Q: The target is the pyocin activator protein PrtN from Burkholderiaceae: MKSLDQLTKELCNQYGDFMKTTEVAIRLRSHPNTVKKIPESELPRRRRLGRGGCVFLTESVARYIVDHHYPHVSSTDNRLVSAVLIGSPTPLGDTTAERLRAVGKDAAKLLLQLSREYKSLPFEGDLALHKLGVDRDRGEQQLQSLTDNALLDVDVLGFFTIKPETRKDLNDANGGWL

The starting minibinder is: MTPLEIAQLDANSDEFWAGALRHRRGEDVDADDVRYFKQMYGDQGEEFKDYFANLDQPSVSDEEIDRLANRLLGLPQ

This is the structural model for those sequences.
């Protein structure tokens, strides 16, 4: 693991004294929205007046990386990681929004109720619908539609889970956890 | 077994996973299903414990769920 001083110098050489949210996201191998949610006590930032953007002190980013034992990303790795983030990011809301429109409002409400009730944990369809007070026949059609549209997974025992990326997209669009 | 009692069990134990699966199903469970459930979800043991320990905490209301669905779909609030 590189020392804080070594990492600070590397990041300052690459980005200067301040880093943008997207640059921090590359170094943390995280989505920019995840970076924005890191508490300011752990990762200090400054908001620019009249704009929505933030800047991060590069030394603070280096300290956060060292304190949380994040893998160091080399200059070559930065190019690859940046290309992955730019070339294949799932826009928050766009892909999930298309899937939600495909299933309709009633199924979208069911998905939110399931997320509130079970979070990332597996659940059985029949019992979940009963607990939520949803008609069994209609609810089964909604669960199938959610599965067909890649919002739910189902295992060989018949347990459903909400895909982690779906939960993340819902909470990012909602500004918080359910 | 109550959710709080399940939360006190060792997440590595078969008793924990039997309790968790029984709570999910509302009925007695087959030992083979318990072992398979543990195999499939055993690395989420602490998430299960936190879930059972916090079942009674306040959560988003049904009215807020409806508003969230409208917002996510671009429908009128």
């Amino acid at each position: 693991m590189k020392s804080l001083d070594q990492l600070t110098k590397e990041l300052c050489n690459q980005y200067g004294d301040f880093m943008k949210t997207t640059e921090v996201a590359i170094r943390l191998r995280s989505h920019p929205n995840t970076v924005k949610k890191i508490p300011e006590s752990e990762l200090p930032r400054r908001r620019r007046l009249g704009r929505g953007g933030c800047v991060f002190l590069t030394e603070s980013v280096a300290r956060y990386i060292v304190d949380h034992h994040y893998p160091h990303v080399s200059s070559t790795d930065n190019r690859l990681v940046s290309a992955v983030l730019i070339g294949s990011p799932t826009p928050l809301g766009d892909t999930t929004a298309e899937r939600l429109r495909a299933v309709g409002k009633d199924a979208a409400k069911l998905l939110l109720q399931l997320s509130r009730e079970y979070k990332s944990l597996p659940f059985e369809g029949d019992l979940a619908l009963h607990k939520l007070g949803v008609d069994r026949d209609r609810g089964e059609q909604q669960l199938q539609s959610l599965t067909d549209n890649a919002l739910l997974d189902v295992d060989v025992l018949g347990f459903f889970t909400i895909k982690p990326e779906t939960r993340k997209d819902l909470n990012d669009a909602n500004g918080g956890w359910l | 077994m109550t959710p709080l009692e399940i939360a006190q069990l060792d997440a590595n134990s078969d008793e924990f996973w039997a309790g968790a699966l029984r709570h999910r199903r509302g009925e007695d469970v087959d030992a083979d299903d318990v072992r398979y459930f543990k195999q499939m979800y055993g690395d989420q043991g602490e998430e299960f414990k936190d879930y059972f320990a916090n079942l009674d905490q306040p959560s988003v209301s049904d009215e807020e769920i409806d508003r969230l669905a409208n917002r996510l779909l671009g429908l009128p609030q």

All structures and outcomes here come from comparing computed models, not from measurements.

What does the binder substitution D56→N do?

A: D56 sits in a loop with no stable target contact. Predicted affinity is essentially unchanged. N56 finds no partner either, and the starting design remains the running best.

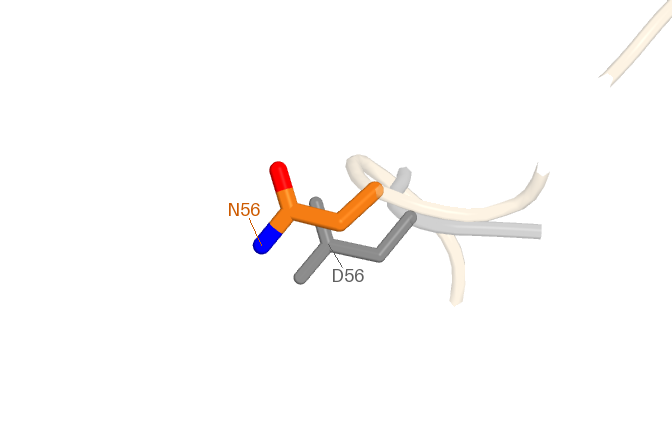
D56→N, with the old side chain gray and the new one orange; target residues, otherwise blue, are too distant to appear. Only one of the repeated predictions is pictured each time, with dashes for its possible hydrogen bonds; only those that persist from model to model count as bonds in the text.

Q: What about Y41→I/D62→N/L73→N?

A: Y41 in helix 3 touches target P122 and hydrogen-bonds to target D155. In helix 5, D62 forms a salt bridge with target R116, and L73 lies against target L100, R101 and K105. Predicted affinity decreases sharply. The variant cannot be placed reliably, so its contacts are unknown. Losing the ring, the charge or the nonpolar packing could each be responsible.

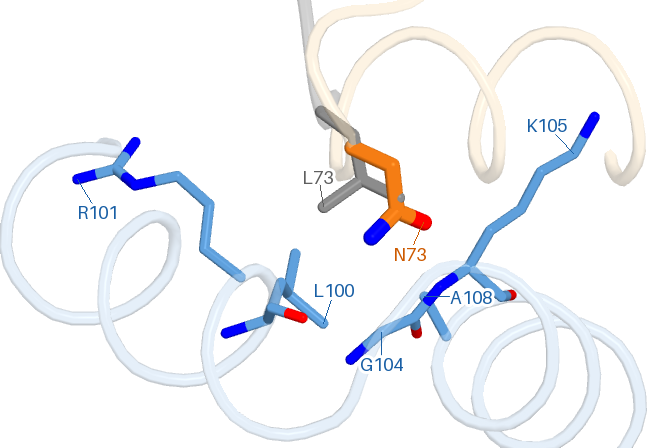
L73→N, overlaid on the earlier pose beside target L100, R101 and K105.

Q: And H23→N/R24→M/Q44→L?

A: In helix 2, H23 has no lasting contact, while R24 rests on target Y118 and hydrogen-bonds to the backbone of target P122. Loop residue Q44 grazes target S120 and L121. Predicted affinity increases greatly, making this the running best. N23 just reaches target L127, M24 lies against target Y118 and F159, and L44 settles onto target S120 and L121. Nonpolar side chains probably suit this largely hydrophobic patch, though no single substitution can take the credit.

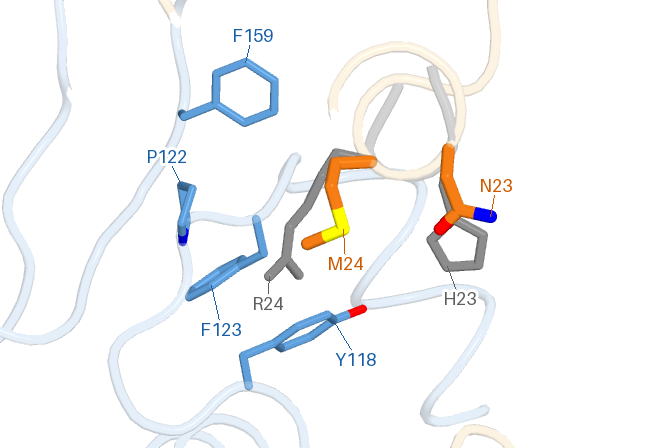
R24→M and H23→N, with target Y118, P122, F123 and F159.

Q: How does F48→H/A53→L/S61→A compare with that?

A: In helix 4, F48 covers target L121 and P122, and A53 has no partner. Loop residue S61 brushes target R116. There is a large decrease in predicted affinity. The binder shifts, H48 keeps only target L121, and neither L53 nor A61 holds a contact. A smaller, more polar ring may cover the patch poorly, but its effect is not isolated.

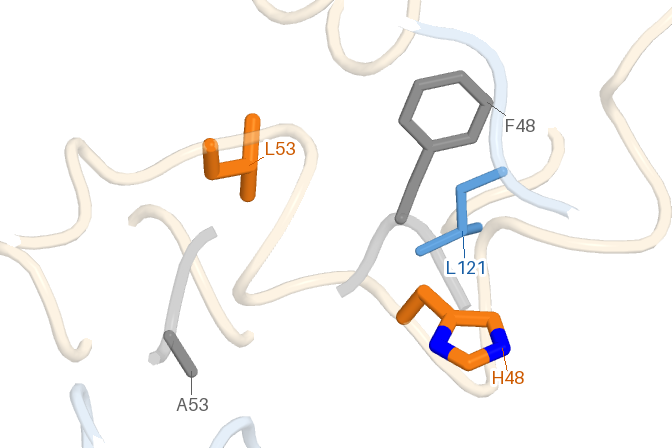
F48→H and A53→L, with target L121.

Q: What happens with D50→E?

A: D50, in helix 4, does not engage the target. Predicted affinity stays about level. Neither does E50 make contact, and it keeps the same charge.

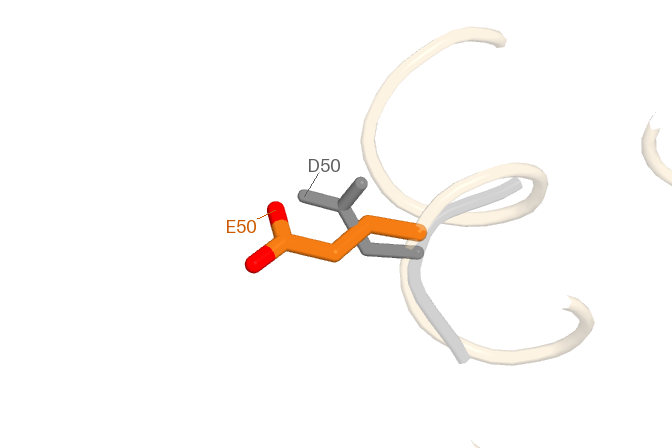
D50→E, with no target residue close enough to draw.

Q: And reversing a charge with E47→K?

A: E47 in helix 4 leans on target L121. Predicted affinity decreases. K47 hydrogen-bonds to target S120 instead, which may not repay the lost packing. Elsewhere, binder L68 gains contacts and binder L72 loses one.

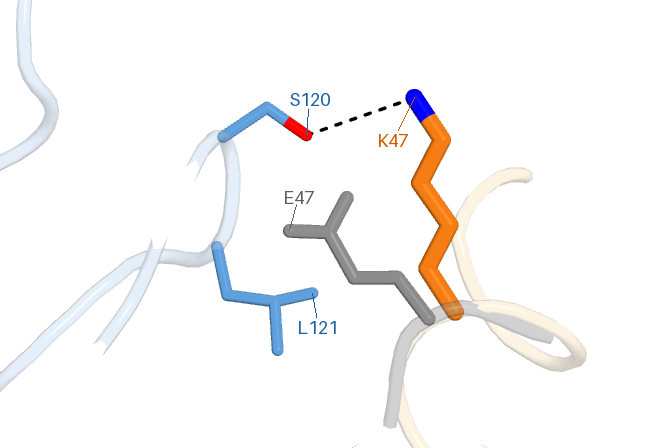
E47→K beside target S120 and L121.

Q: What does L44→F do?

A: L44 nestles against target S120 and L121. This variant decreases predicted affinity. The pose moves, and F44 only skims target L121. Since glutamine also made little contact here, the site seems to favor leucine's shape as well as its hydrophobicity.

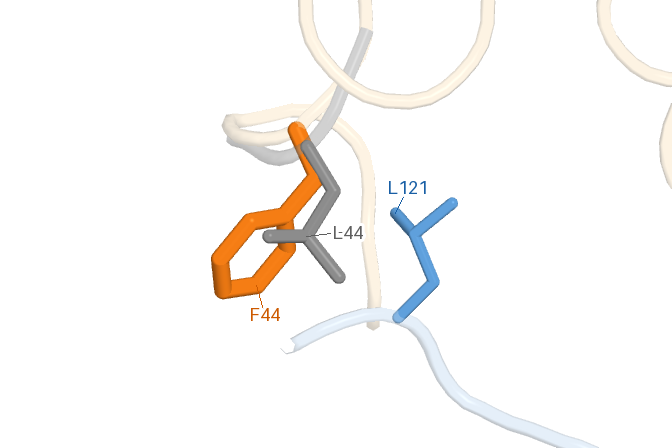
L44→F beside target L121.

Q: What about M24→F/E47→A/L75→E?

A: M24 touches target Y118 and F159, E47 touches target L121, and loop residue L75 rests on target K105. Predicted affinity decreases steeply. In a shifted pose, F24 meets target Y118, L121 and P122, while A47 hardly reaches target L121. E75 forms a salt bridge with target K105, but binder D66 loses its own to that lysine. The new bridge may merely replace an old one while packing suffers, though the three effects cannot be separated.

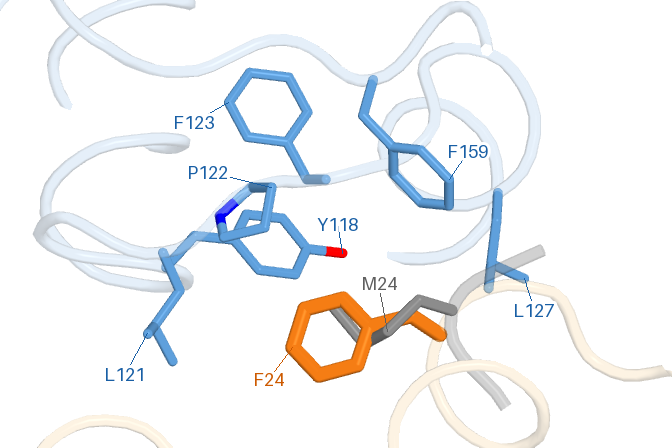
M24→F among target Y118, L121, P122 and F159.

Q: And V60→P?

A: V60, in the loop before helix 5, touches target W177 and makes a backbone hydrogen bond to target R116. Predicted affinity increases, and this becomes the running best. P60 sits against both residues as the binder repositions. Binder D62 switches its salt bridge from target R116 to target K109, and binder E64 gains packing and a hydrogen bond with target W177. Proline restricts the backbone, which may set helix 5 in a more favorable position.

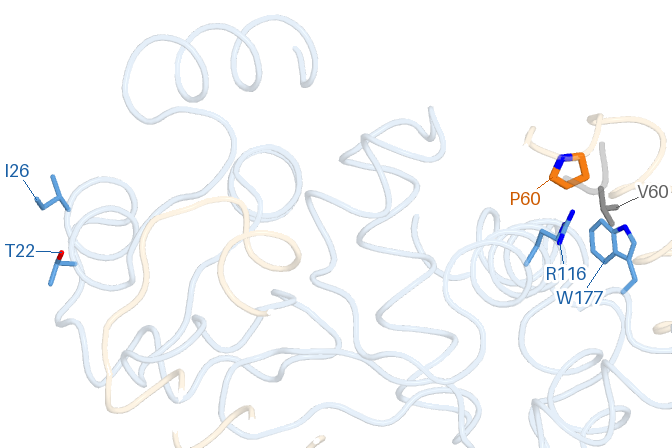
V60→P with target T22, I26, R116 and W177.

Q: From there, what does R25→L/Q39→R/D50→E do?

A: R25 in helix 2 lies against target L49, while Q39 in helix 3 and D50 lack stable contacts. The result is a decrease in predicted affinity. L25 turns to target F159, and R39 and E50 remain unengaged. Arginine's reach or charge may matter at binder position 25.

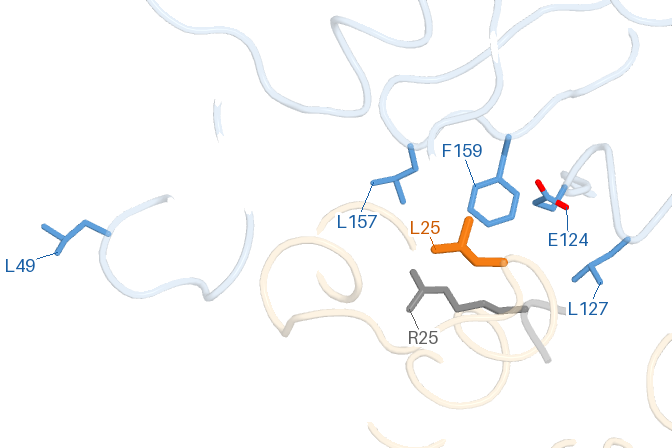
R25→L with target L49, E124, L127, L157 and F159.

Q: What about Q8→A/Q39→R/D50→E?

A: None of these, including Q8 in helix 1, consistently touches the target. Predicted affinity barely moves, so the running best stands. A8 and R39 find no partner, and E50 forms a salt bridge with target K119 without evident benefit. Two substitutions are shared with the previous variant, which points to R25→L as the likely cause of that decrease.

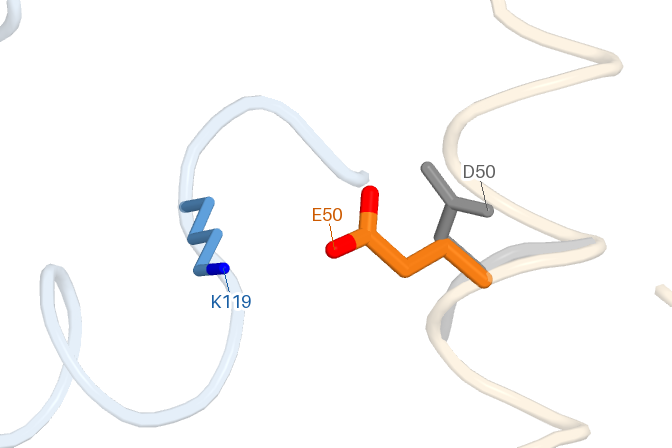
D50→E beside target K119.

Q: And V29→S/K38→R/D56→N?

A: Loop residues V29 and D56, and K38 in helix 3, have no persistent contacts. There is no appreciable change in predicted affinity. Their replacements also stay off the target, which probably explains the tolerance, and they are not kept.

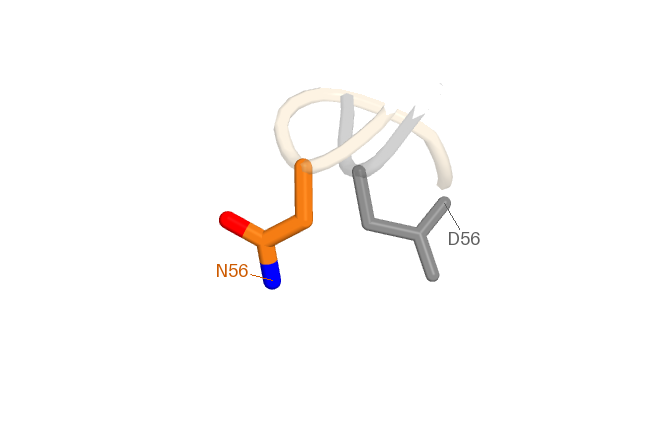
D56→N, with no target residue near enough to show.

Q: What does E64→D do?

A: E64 in helix 5 lies against target W177 and hydrogen-bonds to it. Predicted affinity decreases greatly. D64 touches target I86 instead, and the pose shifts. Binder D62 loses its bridge to target K109, and binder I65 leaves target K109 and Q113. Aspartate keeps the charge but is one carbon shorter and less favorable in helices, so it may fail to support this arrangement.

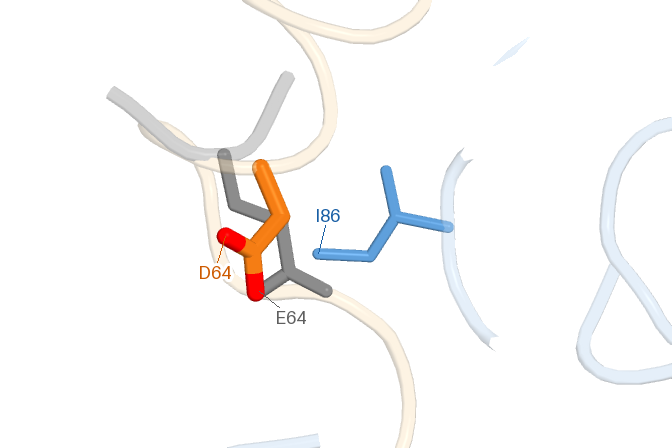
E64→D beside target I86.

Q: How about R25→L/Q39→R/M40→R?

A: R25 touches target L49, Q39 has no partner, and M40 in helix 3 brushes target D155. Predicted affinity decreases. L25 moves onto target E124 and F159, while R39 and R40 engage as little as their predecessors. Both variants containing R25→L lose ground, adding to the suspicion that leucine fits poorly there.

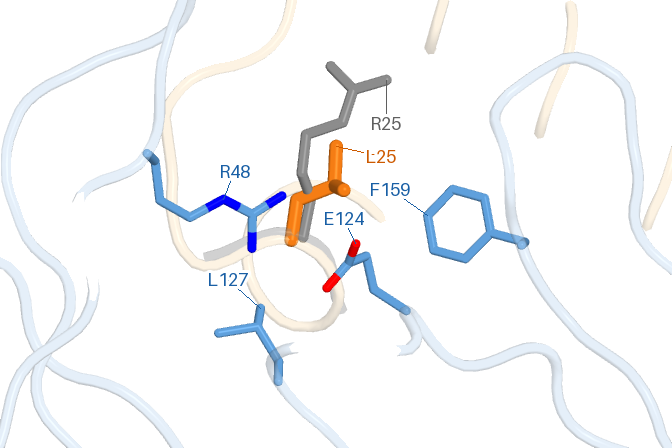
R25→L with target R48, E124, L127 and F159.

Q: And K38→R alone?

A: K38 makes no regular contact. Predicted affinity holds roughly steady, and the substitution is not kept. R38 also stays clear of the target. Binder E64 and I65 lose their contacts with target W177, so losing those alone probably cannot explain the E64→D result.

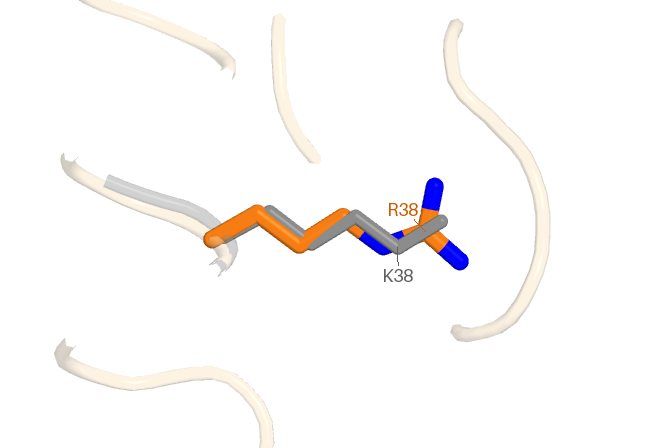
K38→R, with no target residue within drawing range.

Q: Which design is best overall?

A: The one carrying H23→N/R24→M/Q44→L/V60→P, whose predicted affinity increases greatly over the start. Its sequence is: MTPLEIAQLDANSDEFWAGALRNMRGEDVDADDVRYFKQMYGDLGEEFKDYFANLDQPSPSDEEIDRLANRLLGLPQ

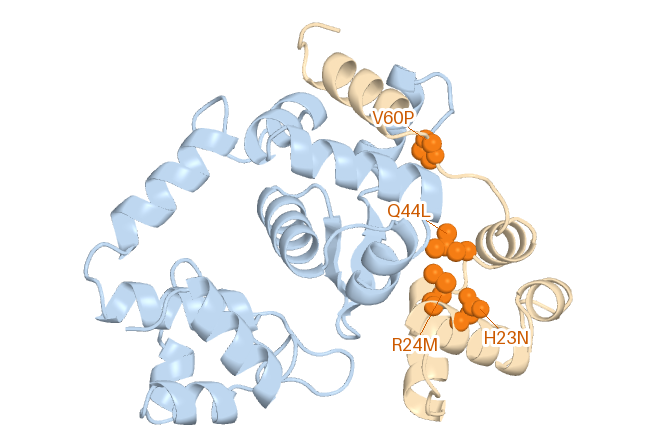
The final complex, with the target pale blue, the binder pale orange and the substituted side chains as orange spheres.

Q: What does this target want from a binder?

A: The predictions favor covering two surfaces. Target Y118, L121, P122 and F159 take nonpolar and aromatic side chains, supplied by binder L21, M24, F37, Y41, L44, F48 and Y51. Around them, binder Y36 meets target V156 and L157, binder Y41 hydrogen-bonds to target D155, and arginine at binder position 25 and glutamate at 47 appear preferred.

On the second surface, proline at binder position 60 leads into helix 5. There, binder I65, L68, L72 and L73 provide nonpolar packing across target L100, L112 and W177, while acidic binder D62 and D66 pair with target K109, and D66 also with target K105.

The predictions argue against phenylalanine at binder position 44, lysine at 47 and aspartate at 64. With less certainty, since they came with other substitutions, they also disfavor leucine at 25 and polar replacements at 48 or 73. Substitutions away from the interface are expected to change affinity little.